Q: What is the target?

A: It is ClpS, a bacterial adapter protein that delivers substrates to the ATP-dependent Clp protease.

Q: Here is the target sequence: MSKQKELFANEEIAEAEKTKLQPPPMYKVVLNNDDYTPMEFVVEVLQKFFGMDLDKATQVMLSVHYSGKGVCGTFTAEIAETKVVQVNTYARNNEHPLLCTMEKA

The starting binder is this nanobody: EVQLVESGGGLVQPGRSLTLSCAASGSISSYPIMGWYRQAPGKQRELVAAIARSVAFYADSVKGRFTISRDNAKNSIYLQMNSLRPEDTALYYCARDAFMHGEPDYWGQGTQVTVSS

Predicted starting complex, target first:
């Protein structure tokens, strides 16, 4: 193996070890704007699945509407994945196209 | 079924203040978003500020200078504009938006604000 490949492999190992020694990565759970979901439904989702009071839920809904997306919370990967599935399933059961996603914080 | 009437525009010097009012004939409480938009000559209409219930949202260009408010007893919204700049010169519209889709469903006729030295 060339010295550059050994150095590159050592950097990958060091990055992996550094990652294992740090707190788990956190993810933002995000609602994305669309043209069809009612504002009241967005507020309901934020209260139901993220425990927001009415003022906070309204603030996030306005961010979804005017900025294209709104952050619902920051969680570990497993919890974020659960929230995404819960919200999207709830939206589809209510026949709304509201899309919940996650992205690394 | 919702009529919106703006007032309070005028000619002011830079650095001064002005308060716009919007009287509504239909309900503006709860989740219909009430908003102020502006259109400068040759430019697209843009959001200035919005309010739903007691929660406000501001365009970056006006944060810290403008304040939107609502008085449910008067069925009115207001825009307090402080530290006015020539770039704030525009026709200001009151609007109501009831859905997540991007366009208000009711508009006022507009009130002119001119900021010049």
């Amino acid at each position: 193996m060339s010295k550059q490949k050994e150095l590159f492999a050592n950097e990958e190992i060091a990055e992996a070890e550094k990652t294992k020694l740090q707190p788990p990565p956190m993810y933002k759970v995000v609602l994305n704007n669309d043209d069809y979901t009612p504002m009241e439904f967005v507020v309901e989702v934020l209260q139901k699945f993220f425990g927001m009071d009415l003022d906070k839920a309204t603030q996030v809904m306005l961010s979804v509407h005017y900025s294209g997306k709104g952050v619902c919370g920051t969680f570990t990967a497993e919890i974020a994945e659960t929230k995404v599935v819960q919200v999207n399933t709830y939206a589809r059961n209510n026949e709304h196209p509201l899309l919940c996603t996650m992205e690394k914080a | 079924e919702v009529q919106l009437v703006e007032s309070g525009g005028g000619l002011v010097q830079p650095g001064r203040s002005l308060t716009l009012s919007c009287a509504a004939s239909g309900s503006i409480s709860s989740y219909p978003i009430m908003g102020w938009y502006r259109q400068a000559p040759g430019k697209q209409r843009e959001l200035v500020a919005a309010i739903a219930r007691s929660v406000a949202f501001y365009a970056d260009s006006v944060k810290g200078r403008f304040t939107i408010s609502r008085d449910n007893a008067k069925n009115s919204i207001y825009l307090q504009m402080n530290s006015l700049r020539p770039e704030d010169t525009a026709l200001y519209y009151c609007a109501r938006d009831a859905f997540m889709h991007g366009e208000p469903d009711y508009w006022g006729q507009g009130t002119q604000v001119t900021v010049s030295s």

Where is the site?

A: It spans a target loop around D35 to P38 and helical surfaces that include M39, E40 and much of L54 to S67. The binder starts out using all three of its binding loops, CDR1 to CDR3, and a little framework. Numbering is sequential along each chain, with no antibody scheme. All structures and binding effects here are computed, not measured.

Q: Each variant is compared with the parent, the best design so far. What does V55T in CDR2 do?

A: Predicted binding is reduced. Binder V55 rests against target D55, T58, Q59 and L62, whereas the variant cannot be placed reliably. Threonine is similar in size, so swapping a methyl for a hydroxyl probably spoils nonpolar packing.

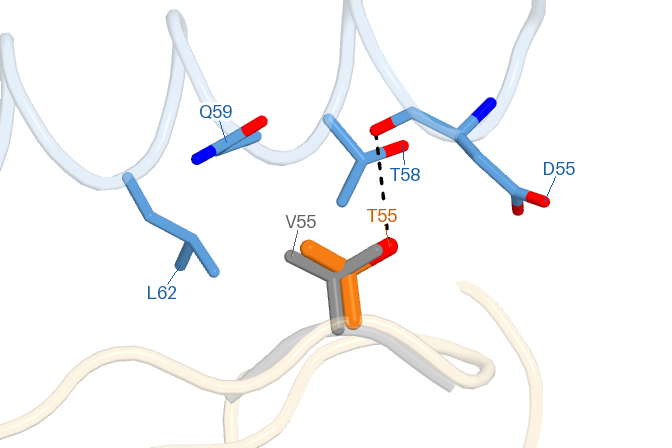
V55T beside target D55, T58, Q59 and L62, with the old side chain gray, the new one orange and target residues blue. Throughout, dashed lines are the polar contacts of just the one model drawn; only those that persist from model to model count as bonds in the text.

Q: How does D97S in CDR3 fare?

A: Predicted binding is unchanged, so the parent stays. The aspartate hydrogen-bonds to target H65, while serine only grazes target Y66. That bond appears dispensable in this parent.

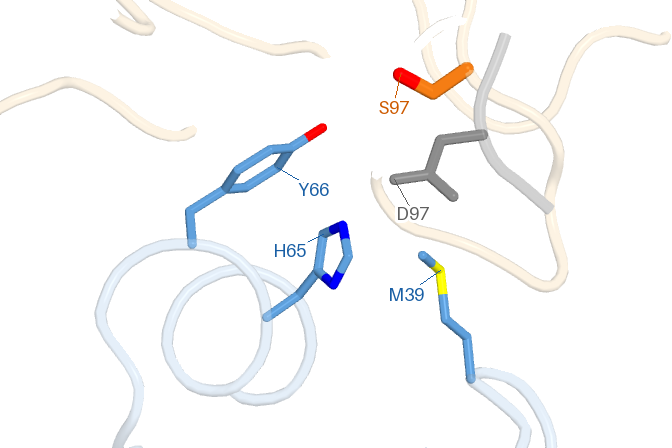
D97S with target M39, H65 and Y66.

Q: What about R53V in CDR2?

A: It underperforms in silico. Binder R53 lies against target L54, and with valine no dependable pose emerges. A short, branched side chain may lack the reach or charge that suits this spot.

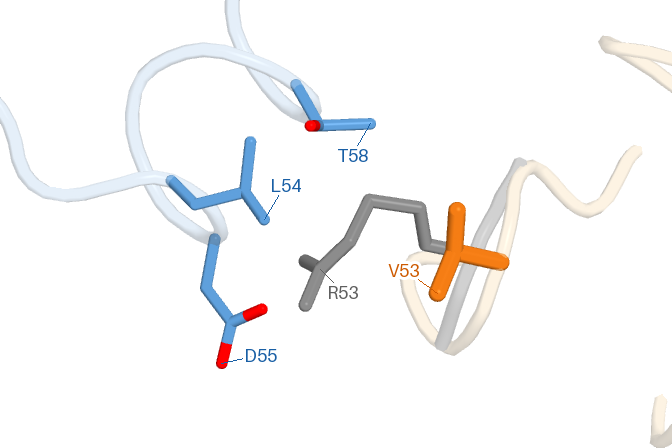
R53V with target L54, D55 and T58.

Q: And A50R, also in CDR2?

A: Predicted binding is sharply reduced. The alanine methyl sits against target Y66, and the arginine variant has no trustworthy placement. There is probably little room there for a long, charged side chain.

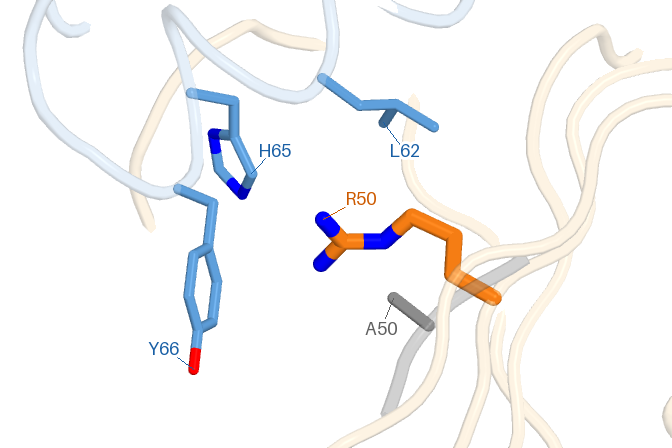
A50R with target L62, H65 and Y66.

Q: What happens with F57Y+F99Y, in CDR2 and CDR3?

A: The pair outperforms the parent in silico and is carried forward. Binder Y57 keeps phenylalanine's contacts with target L62 and Y66, adds S63 and hydrogen-bonds to S67. Binder F99 brushes target M39 and H65, and Y99 only M39. Elsewhere, binder M100 loses its contact with target M61 and its backbone bond to H65, while binder H101 stops packing against target D35. The new hydroxyl at 57 is a plausible source of the gain, but neither substitution is isolated.

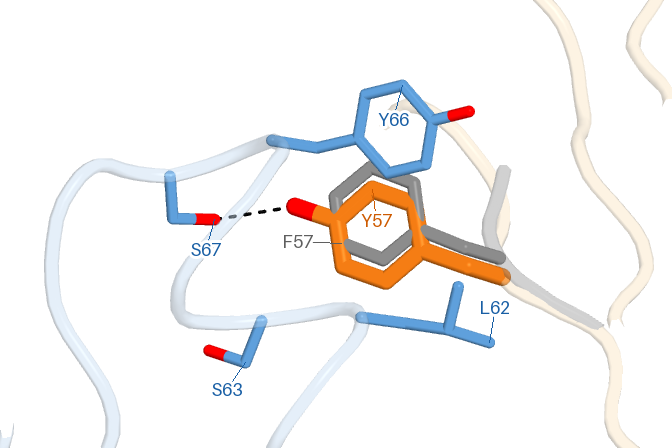
F57Y with target L62, S63, Y66 and S67.

Q: What does Y99L do on that parent?

A: It makes no real difference to predicted binding, and Y99 stays. In place of tyrosine's faint contact with target M39, binder L99 forms a backbone-to-backbone hydrogen bond with it and meets target E40. Binder Y57 loses target S63, so gains and losses may cancel.

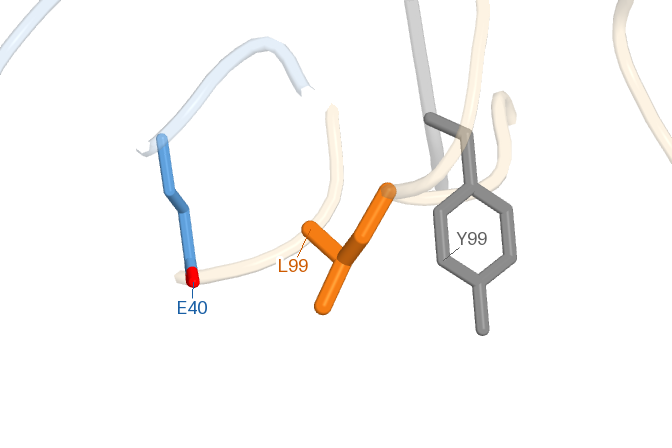
Y99L with target E40, the old binder overlaid on the new pose.

Q: How about R53K?

A: Predicted binding holds level, and R53 is retained. Lysine only skims target L54, where arginine packs. Since lysine is tolerated and valine is not, length or positive charge seems more important than that contact.

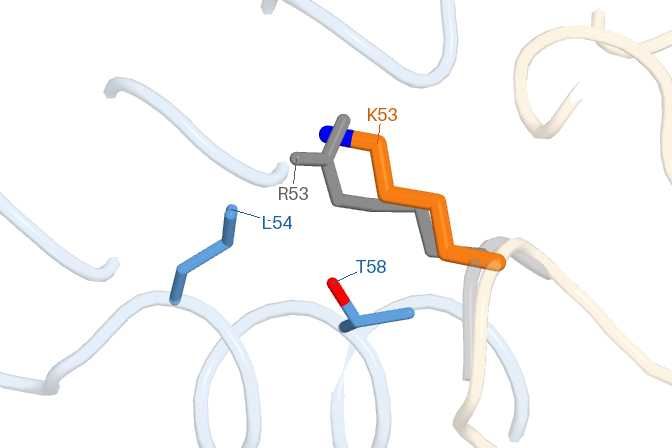
R53K with target L54 and T58.

Q: What comes of A50W+Y99F?

A: This variant underperforms badly in silico. In the parent, binder A50 meets target Y66 and binder Y99 grazes target M39, but the variant's pose is too uncertain to read. Phenylalanine merely restores the starting residue, so crowding by tryptophan is the likelier cause, although the pair does not prove it.

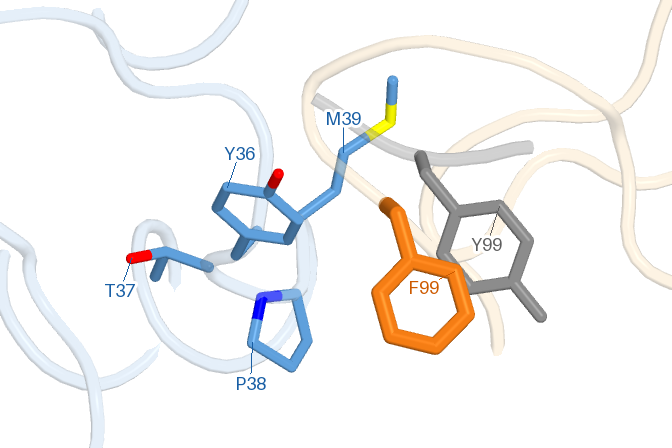
Y99F with target Y36, T37, P38 and M39.

Q: And A52V in CDR2?

A: Predicted binding is improved, making this the new parent. Valine, like alanine, sits against target L62. Binder R53 gains a hydrogen bond to target T58, while binder V55 gives up target L62. The slightly larger hydrophobic side chain may fill the space beside the helix better.

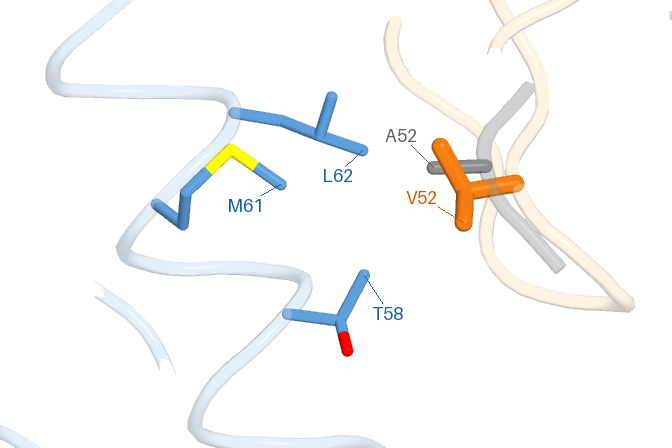
A52V with target T58, M61 and L62.

Q: What does D97N do?

A: It leaves predicted binding unchanged and is not kept. In this parent the aspartate has only a glancing contact with target M39, and asparagine has no consistent partner. The negative charge appears to contribute little here.

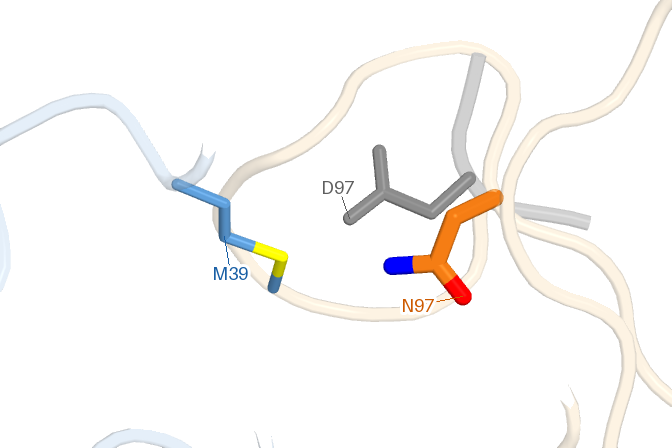
D97N with target M39.

Q: How does H101Y in CDR3 compare?

A: It matches the parent in silico, so H101 remains. Histidine lightly touches target D35 and Y36, whereas tyrosine settles against target P38, and binder R53 gains a salt bridge to target D55. These added contacts bring no evident benefit.

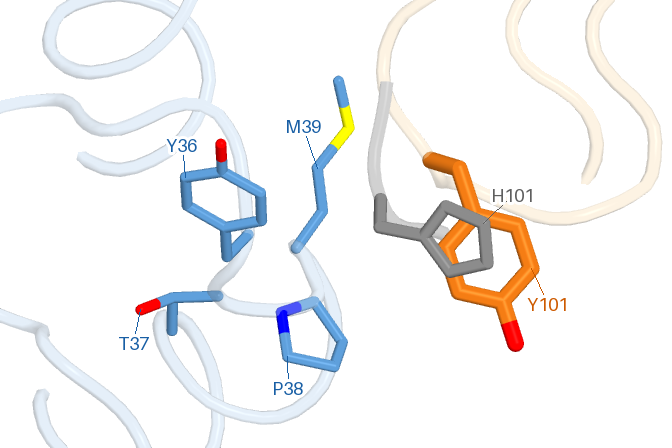
H101Y with target Y36, T37, P38 and M39.

Q: What about D97W?

A: Predicted binding falls steeply. Aspartate only grazes target M39, yet tryptophan leaves no credible pose. With serine and asparagine both tolerated, bulk is a likelier problem than lost charge.

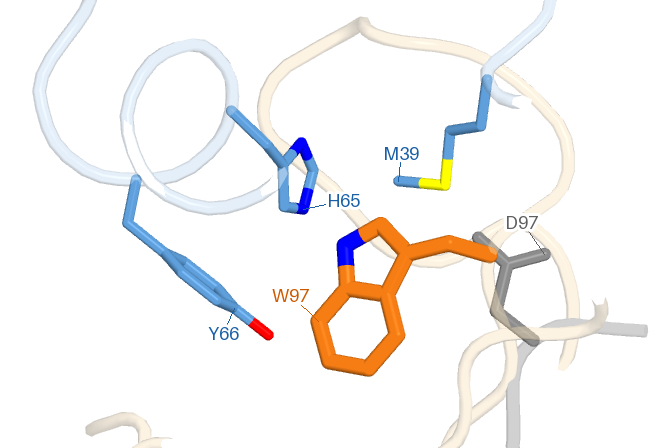
D97W with target M39, H65 and Y66.

Q: What is the effect of Y31I in CDR1?

A: It outperforms in silico and becomes the parent. By now the tyrosine scarcely reaches target E40, and isoleucine makes no lasting target contact. The salt bridge from binder R53 to target D55 appears, but it also does with H101Y, so the contacts do not clearly explain the gain.

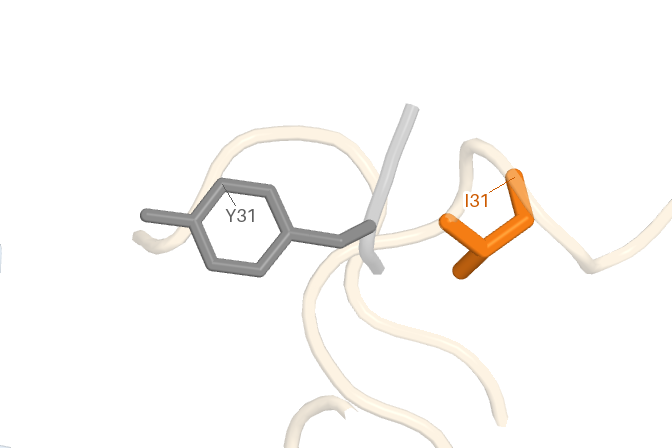
Y31I, the old binder overlaid on the new pose, with no target residue near enough to draw.

Q: And M100T in CDR3?

A: Predicted binding is improved, and the substitution is kept. Methionine lies against target M39 and E40, while threonine meets target D35 and Y36 as the pose shifts. Binder I33 gains target L62 and Y66, and binder V52 trades target T58 for M39. The binder's R53 salt bridge goes, as does a backbone bond from its G102 to target H65. The smaller side chain may let the whole interface reseat more favorably.

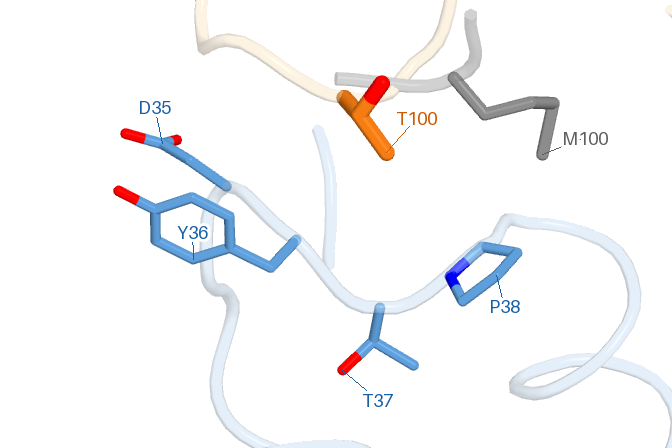
M100T with target D35, Y36, T37 and P38, the old binder overlaid on the new pose.

Q: How does H101K do on this parent?

A: Predicted binding is about the same, and the parent stands. Binder H101 now shares a backbone-to-backbone hydrogen bond with target D35, which lysine only brushes. A positive charge near that aspartate seems to offer no net advantage.

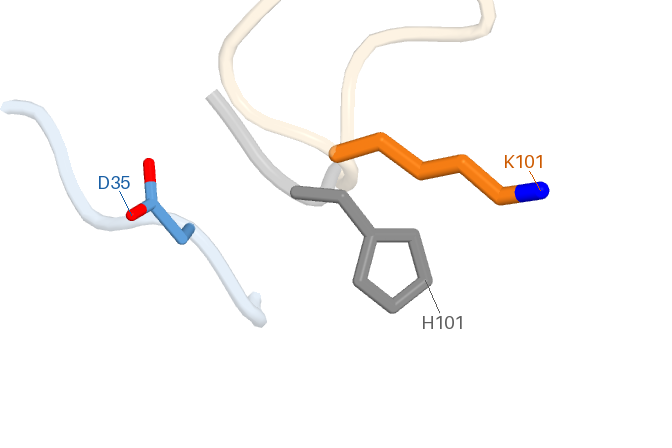
H101K with target D35.

Q: And H101P?

A: This too is neutral in silico and is not adopted. Proline has no backbone NH and restricts the loop, and the bond to target D35 gives way to a light touch. That bond therefore looks nonessential.

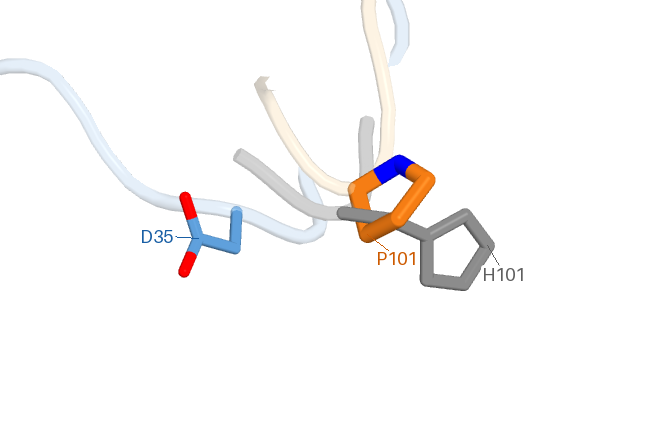
H101P with target D35.

Q: What happens with P32A+G102Y, in CDR1 and CDR3?

A: The pair underperforms in silico. Neither proline nor alanine at binder position 32 steadily touches the target. Binder G102 grazes target D35, while tyrosine presses against both D35 and H65. Binder Y99 gains target E40, but binder V52 loses target M39, and binder D97 loses its packing with target H65 and its hydrogen bond to Y66. Either substitution could be responsible.

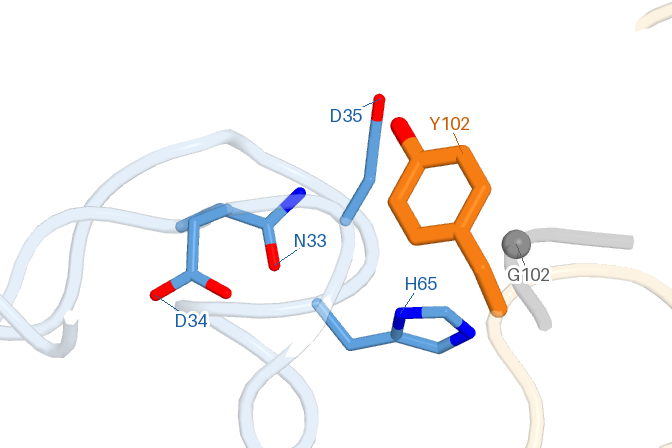
G102Y with target N33, D34, D35 and H65, the old binder overlaid on the new pose.

Q: What does G102Y do alone?

A: Predicted binding is reduced, so glycine stays. Tyrosine replaces the faint contact with target D35 by packing against D34 and D35, and binder V52 gains target T58. The added contacts do not explain the loss; perhaps the loop needs glycine's flexibility or small size. G102Y could thus account for the pair's result, while the effect of P32A remains unknown.

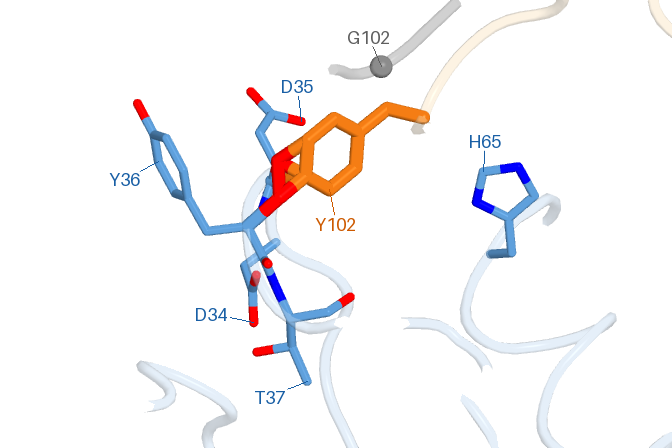
G102Y with target D34, D35, Y36, T37 and H65.

Q: Which design is best overall?

A: The one carrying Y31I+A52V+F57Y+F99Y+M100T. It far outperforms the start in silico, and its interface is predicted with confidence.

Its sequence is: EVQLVESGGGLVQPGRSLTLSCAASGSISSIPIMGWYRQAPGKQRELVAAIVRSVAYYADSVKGRFTISRDNAKNSIYLQMNSLRPEDTALYYCARDAYTHGEPDYWGQGTQVTVSS

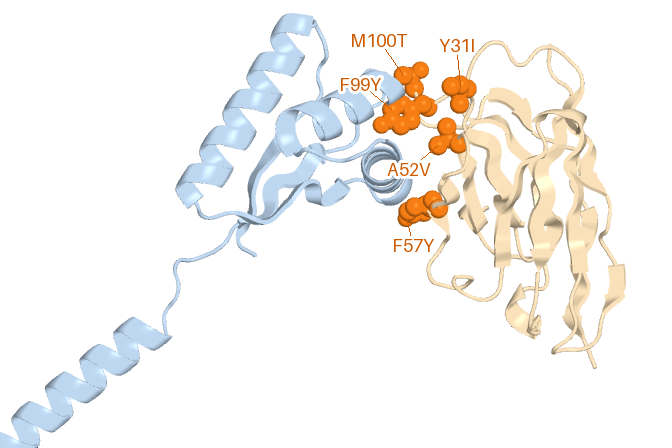
The final complex, with the target pale blue, the binder pale orange and side chains that differ from the start as orange spheres.

Q: What does this target want from a binder?

A: The predictions favor close hydrophobic packing over target M39, L62 and Y66, supplied by binder I33, L47, a small A50 and a slightly larger V52. Beside these, they favor nonpolar valine at binder position 55, a long, positive side chain at 53, and a tyrosine at 57 that also bonds to target S67, though its benefit is seen only together with F99Y.

In the binder's CDR3, the favored pose puts Y99 against target P38, M39, M61 and H65, and a compact T100 against target D35 and Y36. Binder D97 bonds to target H65 and Y66, although other small polar residues serve equally in earlier parents. Binder position 101 is tolerant, and at 31 isoleucine is preferred to tyrosine despite having no steady contact.

The predictions argue against bulky side chains at binder positions 50 and 97, valine at 53, threonine at 55 and tyrosine at 102. They favor side chains sized to fit, and extra contacts alone do not ensure better predicted binding.